Side-chain replacements in a minibinder against a 2'-5' RNA ligase

The starting design is a 65-residue minibinder that rests a loop and the face of a sheet against the 2'-5' RNA ligase of a Gammaproteobacteria bacterium. All structures and binding effects described here are computed, not measured.

Target sequence: MSEIDDKKRYWLWGELDAVSHEMLKKIQLSVNKKLEGPTFDLHLTLSGPFYDISQDRLNRIESFSIKNKQLSIKSSSYQAKDLFFQSLFIEIEKSKELTDLKNQLDHQLGLESELFYPHISLFYGLEEQEKKQLVIDHLPTINEPLILDKISIAEIGEGVESWKILYQYPLIKDLYAFKTIGIGRPI

Starting binder sequence: LDSNEELTFNTSDLSPAKTARVLERRVDGNRTYYKAIDKETGEIIYIKIVYNDKGRVIGISEIDQ

A model of the two together, with the target as the first chain:
């Protein structure tokens, strides 16, 4: 058998601001003390896959990012499933704002919008469900909103540890400030 | 094959789970390759599972045989 699919695969990820990231990183490290798994960047998968990175696509994603505000998202629960890519994760409440962001990115990529299950993985692996649940039982409750402040392009490799962020695009902090700057520019 | 071996897997964070009945399995180093029947569609699919040196799964993908 050959590795016929040598194409690079890319996804658009939502990434957290520094405060939210540090909080979740501490939780991830707690999980990793109990469950041995690959090292990876915390993210919320928004849209993909796509198979080429042209300058036109990069420009469109950048243009998108400067027109869209950072999002406050909420953790609803920790979950474990018997699936490698949804193994132990934080379930994120599906809001209109988050769903709209996902759908607009699907449009930018020319993808059909599918059922969206927003989540942030803490662990990828095929550990026993009972063991994962025991880990979950000792994790702290996440009471504060999390801030998505960036969209990134991630290259997805054969194994999780080969995954890497290629590009990062900040979302704007203040939609009012963006509109004021854009509208007030002299012609 | 007489095996009733099934794989339940996904290939990305956003992909739905698939269940497939294993027809063939081949091990090549730290990779296991499956030929299987997708139980929902009845189609033949090919699956690669990648392991680390400790025998833990670190990647799953659907490949084009």
């Amino acid at each position: 058998m050959s590795e016929i699919d040598d194409k690079k695969r890319y996804w658009l990820w939502g990434e957290l601001d520094a405060v939210s990231h540090e909080m979740l990183k501490k939780i991830q490290l707690s999980v990793n003390k109990k469950l041995e798994g690959p090292t990876f960047d915390l993210h919320l998968t928004l849209s993909g896959p796509f198979y080429d990175i042209s300058q036109d696509r990069l420009n469109r994603i950048e243009s998108f990012s400067i027109k869209n505000k950072q999002l406050s998202i909420k953790s609803s629960s920790y979950q474990a499933k018997d699936l490698f890519f949804q193994s132990l994760f934080i379930e994120i409440e599906k809001s209109k704002e988050l769903t709209d962001l996902k759908n607009q990115l699907d449009h930018q990529l020319g993808l059909e919008s599918e059922l969206f299950y927003p989540h942030i993985s803490l662990f990828y692996g095929l550990e026993e469900q009972e063991k994962k649940q025991l880990v979950i039982d000792h994790l702290p409750t996440i009471n504060e909103p999390l801030i998505l402040d960036k969209i990134s392009i991630a290259e997805i490799g054969e194994g999780v540890e080969s995954w890497k962020i290629l590009y990062q695009y900040p979302l704007i902090k203040d939609l009012y400030a963006f509109k004021t700057i854009g509208i007030g520019r002299p012609i | 094959l007489d095996s009733n071996e099934e794989l339940t897997f996904n290939t990305s964070d956003l992909s739905p789970a698939k269940t497939a009945r294993v027809l063939e399995r081949r091990v090549d180093g730290n990779r296991t390759y499956y030929k299987a029947i997708d139980k929902e569609t009845g189609e033949i699919i090919y699956i690669k599972i990648v392991y680390n040196d400790k025998g833990r799964v670190i990647g799953i993908s659907e490949i084009d045989q």

In the binder's loop, Asn10 lies against the target's Leu83 and Phe85, Ser12 and Leu14 meet its Trp11, and Asp13 hydrogen-bonds to its His43, Thr45 and Tyr124. Further along, binder Ile58 pairs backbone to backbone with target Val160, and basic side chains face the target's Glu36, Glu127 and Glu158. Every replacement is made in the binder and judged against the working design, the best so far.

Changing isoleucine 60 to tyrosine has a negative predicted effect. The isoleucine, on the fifth strand, packs against target Phe84. Tyrosine reaches Phe85 as well, while binder Lys54 stops packing on target Glu36. The added aromatic contact brings no benefit, and the replacement is dropped.

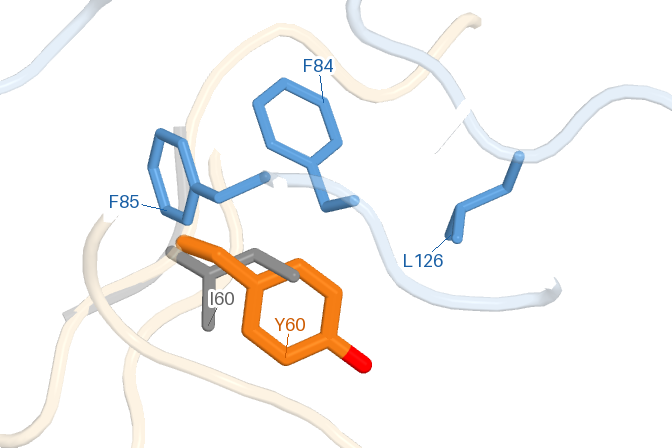
Isoleucine 60 to tyrosine near target Phe84, Phe85 and Leu126, with the old side chain gray, the new one orange and target residues blue. Throughout, dashed lines are the polar contacts of just the one model drawn; some don't hold up in repeat predictions, and the text doesn't count them.

For serine 12 to aspartate, arginine 31 to glutamate and isoleucine 60 to leucine together, the predicted effect is strongly negative. No reliable binding arrangement emerges. Previously these residues met the target's Trp11, Glu158 and Phe84, respectively. Reversing the charge of Arg31, which forms a salt bridge, is a plausible cause but is not tested alone.

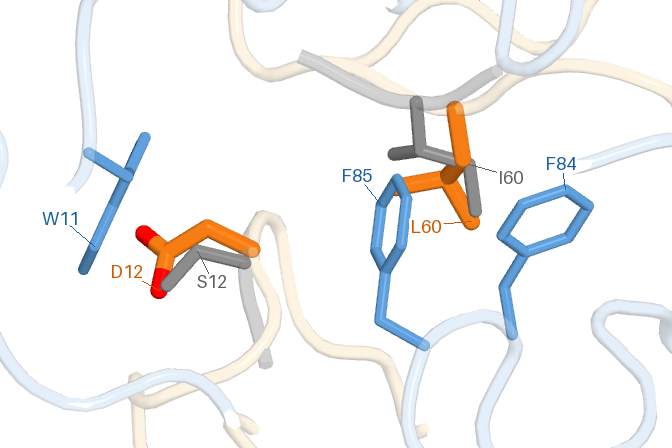
Serine 12 to aspartate and isoleucine 60 to leucine, with target Trp11, Phe84 and Phe85.

A design combining glutamate 5 to aspartate, asparagine 10 to phenylalanine and glutamine 65 to leucine also has a strongly negative predicted effect. Its position on the target is uncertain. Glu5 and Gln65 had little or no contact, so suspicion falls on Asn10, whose hydrogen bond to the backbone of target Phe85 a phenyl ring cannot supply.

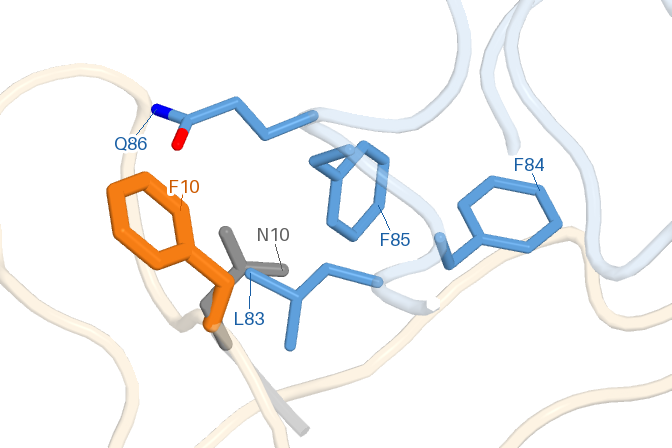
Asparagine 10 to phenylalanine beside target Leu83, Phe84, Phe85 and Gln86.

With aspartate 13 to asparagine, the predicted effect is sharply negative. The amide keeps the hydrogen bonds to target Thr45 and Tyr124 and touches His119, but loses the bond to His43. Since the two side chains are nearly the same size, this polar pocket probably suits a carboxylate better than an amide.

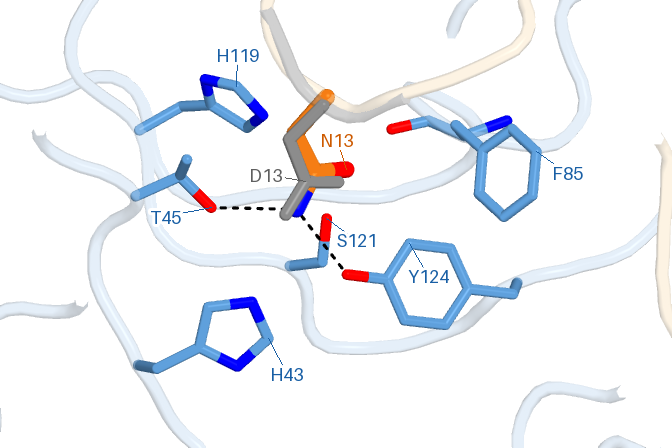
Aspartate 13 to asparagine among target His43, Thr45, His119 and Tyr124.

The predicted effect of leucine 14 to lysine is negative. Lysine packs on target Trp11 and Thr45 as leucine does, but brings a positive charge near target Lys102. Next door, binder Asp13 shifts toward Phe85 and His119 and loses its bonds to His43 and Tyr124. Repulsion and a disturbed loop may both contribute.

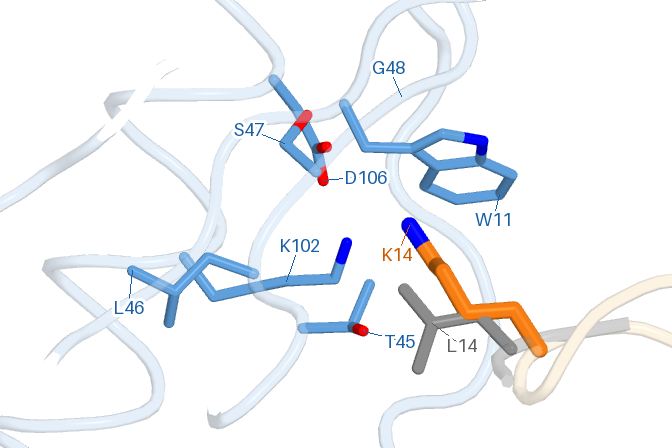
Leucine 14 to lysine near target Trp11, Thr45 and Lys102.

Together, aspartate 13 to alanine, lysine 48 to arginine and arginine 56 to histidine give a neutral predicted effect. Ala13 retains only packing on target Thr45 and a backbone hydrogen bond to Gln86. Binder Arg48 and His56 touch target Glu158 and Glu36, respectively, without the former salt bridges. The contacts do not explain why these losses are tolerated, but the acid at position 13 is evidently dispensable in this combination. The working design is unchanged.

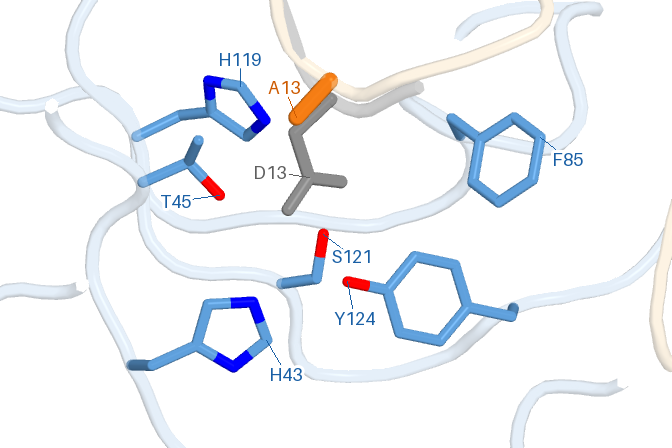
Aspartate 13 to alanine with target His43, Thr45 and Tyr124.

When threonine 11 to phenylalanine accompanies aspartate 13 to phenylalanine and isoleucine 58 to tyrosine, the predicted effect is negative. Binder position 11 stays peripheral. Phe13 trades its hydrogen bonds for packing on target residues including Trp11, Phe85 and Trp163. Tyr58 keeps the backbone pairing, packs on target Gly37, Pro38 and Glu161, and hydrogen-bonds to the Gly37 backbone. Their separate contributions are unknown, and none is kept.

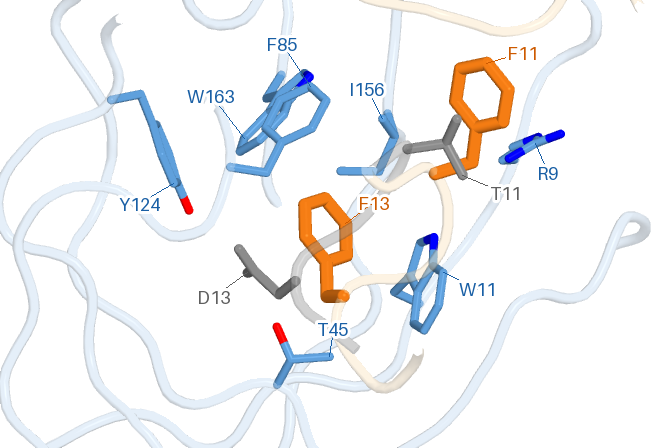
Aspartate 13 to phenylalanine and threonine 11 to phenylalanine, with target Arg9, Trp11, Phe85 and Trp163.

Serine 61 to glutamate has a positive predicted effect. The serine, on the fifth strand, only grazes target Arg9. Glutamate sits near the like-charged target Glu158, and binder Lys54 loses its packing on Glu36, so the contacts do not account for the gain. Attraction to Arg9 is one possibility. This becomes the working design.

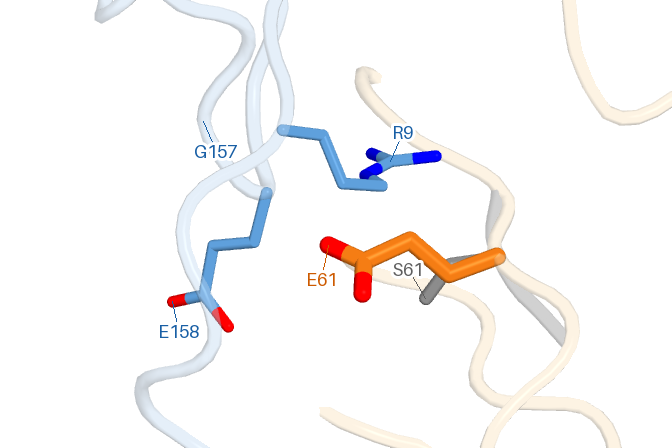
Serine 61 to glutamate with target Arg9, Gly157 and Glu158.

For asparagine 10 to proline, the predicted effect is strongly negative. The model finds no dependable way to seat the binder. Proline cannot donate a hydrogen bond to the backbone of target Phe85, and it constrains the loop. As with phenylalanine, losing the asparagine's bond is a likely cause.

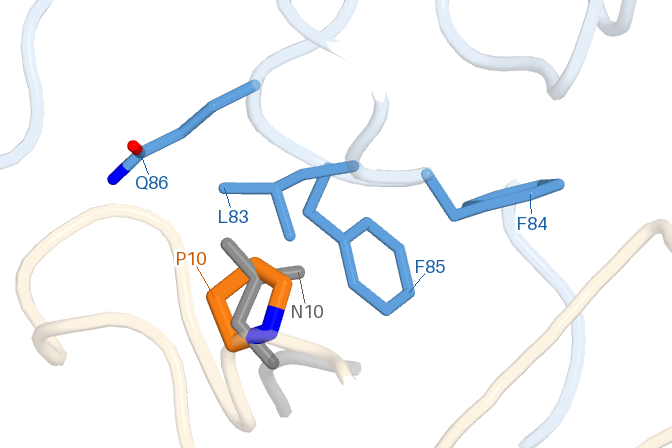
Asparagine 10 to proline beside target Leu83, Phe85 and Gln86.

Replacing aspartate 13 with glutamate gives a positive predicted effect. The hydrogen bonds to target His43, Thr45, Tyr124 and Gln86 persist, and packing on His43 and Phe85 is added. An extra methylene seems to settle the same carboxylate more snugly in the pocket. Glu13 joins Glu61 in the working design.

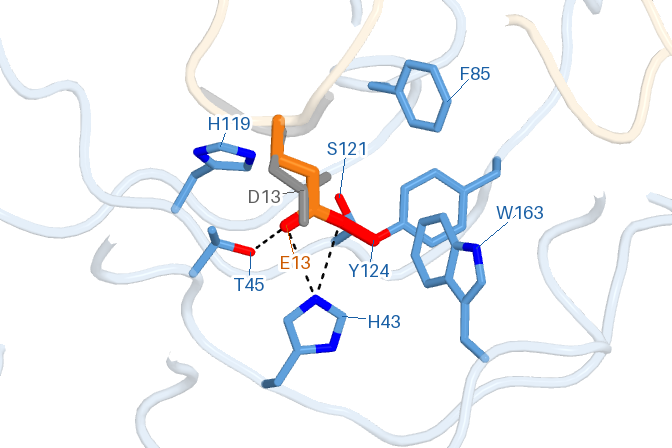
Aspartate 13 to glutamate among target His43, Thr45, Phe85 and Tyr124.

The predicted effect of lysine 54 to asparagine is neutral. In this loop, a salt bridge and packing with target Glu36 give way to a hydrogen bond with the same residue. A neutral donor apparently serves about as well as a charge, and the replacement is not adopted.

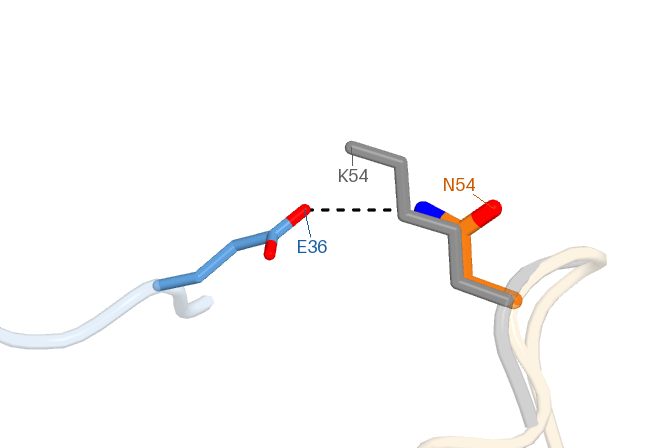
Lysine 54 to asparagine facing target Glu36.

Combining lysine 54 to asparagine with arginine 56 to lysine and isoleucine 58 to tryptophan has a positive predicted effect. Binder Asn54 and Asn52 hydrogen-bond to target Glu36. Lys56 keeps the salt bridge to Glu127 but now only packs on Glu36. Trp58 preserves the backbone pairing with target Val160, spreads over Glu36, Gly37, Pro38 and Glu161, and hydrogen-bonds to Glu161. A flat ring suits a glycine and proline surface, although its share of the gain is not isolated. All three replacements are carried forward.

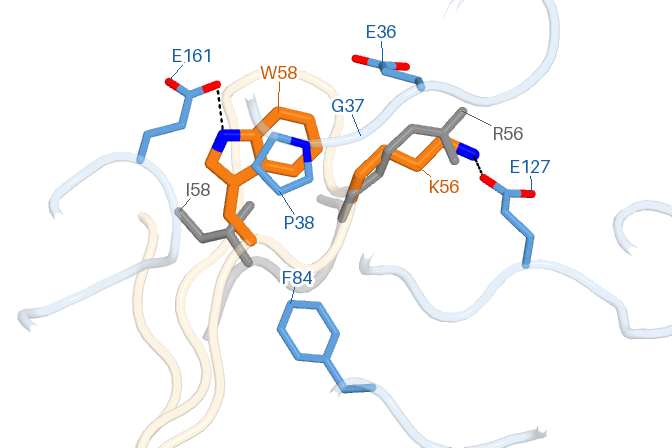
Isoleucine 58 to tryptophan and arginine 56 to lysine, with target Glu36, Gly37, Pro38, Glu127 and Glu161.

With phenylalanine 9 to methionine, lysine 48 to arginine and valine 57 to isoleucine, the predicted effect is neutral. Binder position 9 still only brushes target Leu83. Arg48 holds the salt bridge to target Glu158 and exchanges Asp5 for Asp6, while Ile57 keeps target Phe84 but loses Leu126. Small gains and losses elsewhere may cancel, and the working design stands.

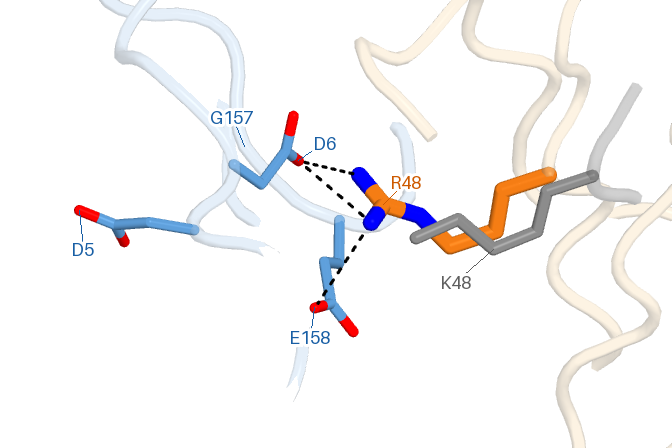
Lysine 48 to arginine near target Asp5, Asp6 and Glu158.

Glutamate 13 to tyrosine produces a strongly negative predicted effect. In the working design, the glutamate now hydrogen-bonds to target His43, His119, Ser121 and Tyr124, and through its backbone to Gln86. Tyrosine makes none of these bonds and merely packs on Thr45, Gln86 and His119. Binder Leu14 and Ala17 also lose contacts, suggesting that the ring displaces the loop.

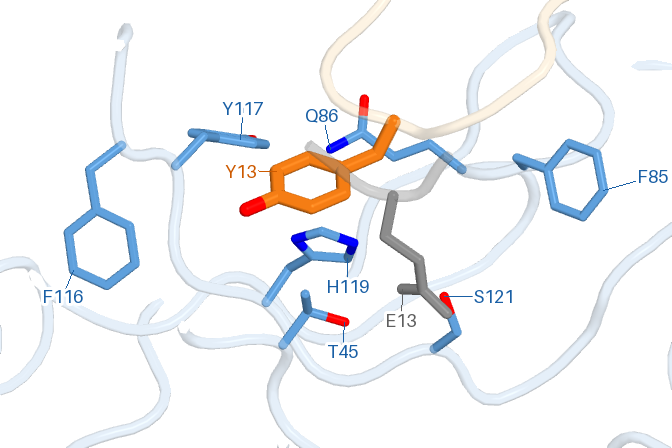
Glutamate 13 to tyrosine with target Thr45, Gln86, His119 and Ser121.

For glutamate 13 to glutamine, serine 15 to histidine and tyrosine 33 to methionine, the predicted effect is again strongly negative. Binder Gln13 abandons the glutamate's hydrogen bonds for new ones to target Trp13 and Thr45, and binder Ser12 loses target Trp11. Positions 15 and 33 have little or no contact before or after. The result echoes the earlier amide at position 13, though glutamine is not tested alone.

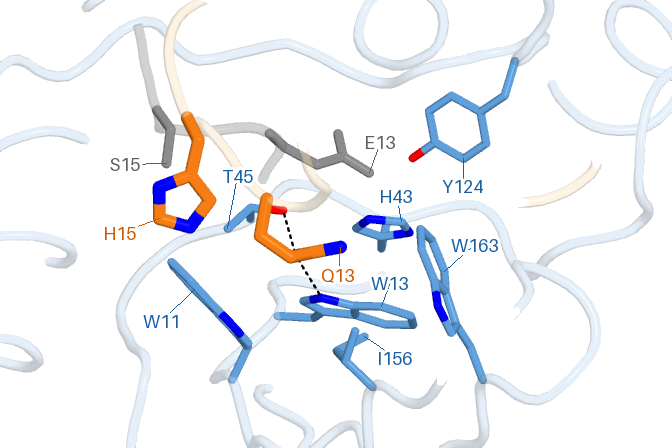
Glutamate 13 to glutamine and serine 15 to histidine, with target Trp11, Trp13, His43 and Thr45.

Threonine 8 to valine is neutral in its predicted effect. Both side chains, similar in shape and set on the first strand, scarcely reach target Leu83, so the hydroxyl probably matters little. The threonine stays.

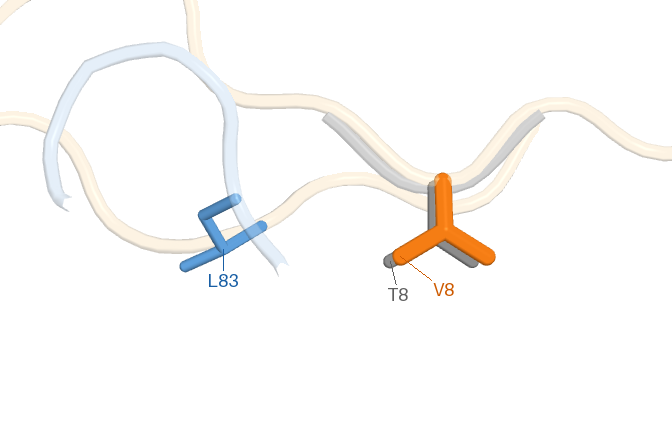
Threonine 8 to valine near target Leu83.

A design with asparagine 10 to phenylalanine, glutamate 13 to aspartate and isoleucine 63 to threonine has a strongly negative predicted effect. It cannot be placed on the target with confidence. Ile63 was marginal, and aspartate held the pocket in the starting design, so the loss of Asn10 is the likeliest cause.

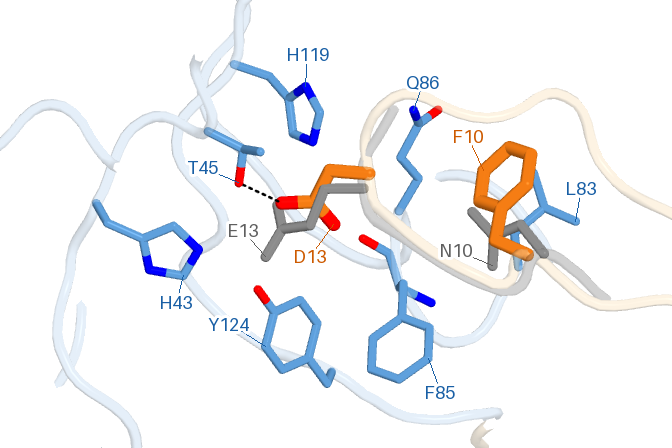
Glutamate 13 to aspartate and asparagine 10 to phenylalanine, with target His43, Leu83, Phe85 and Tyr124.

The best design overall carries Glu13, Asn54, Lys56, Trp58 and Glu61. It is predicted to bind far better than the start, with a confidently modelled interface in which Glu61 forms a salt bridge to target Arg9.

Final binder sequence: LDSNEELTFNTSELSPAKTARVLERRVDGNRTYYKAIDKETGEIIYIKIVYNDNGKVWGIEEIDQ

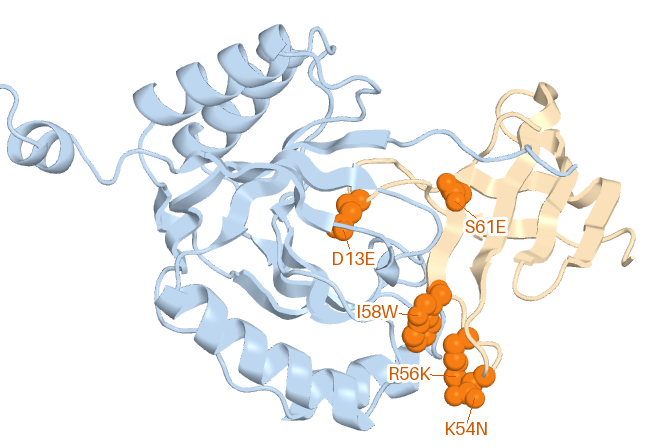
The final complex, with the target pale blue, the binder pale orange and the side chains that differ from the start as orange spheres.

For this target, the predictions favor a binder loop with asparagine at position 10 to bond to the backbone of target Phe85, glutamate at 13 for the pocket of His43, His119, Ser121 and Tyr124, and leucine at 14 against Trp11. In the sheet region they favor glutamate at 61, isoleucine over tyrosine at 60, and the combination of Asn54, Lys56 and Trp58 along the target's Glu36, Gly37, Pro38 and Glu161. Basic residues at 31 and 48 remain opposite target Glu158, though their individual worth is not established. The predictions argue against replacing Asn10, placing an amide or aromatic ring at 13, or putting lysine at 14.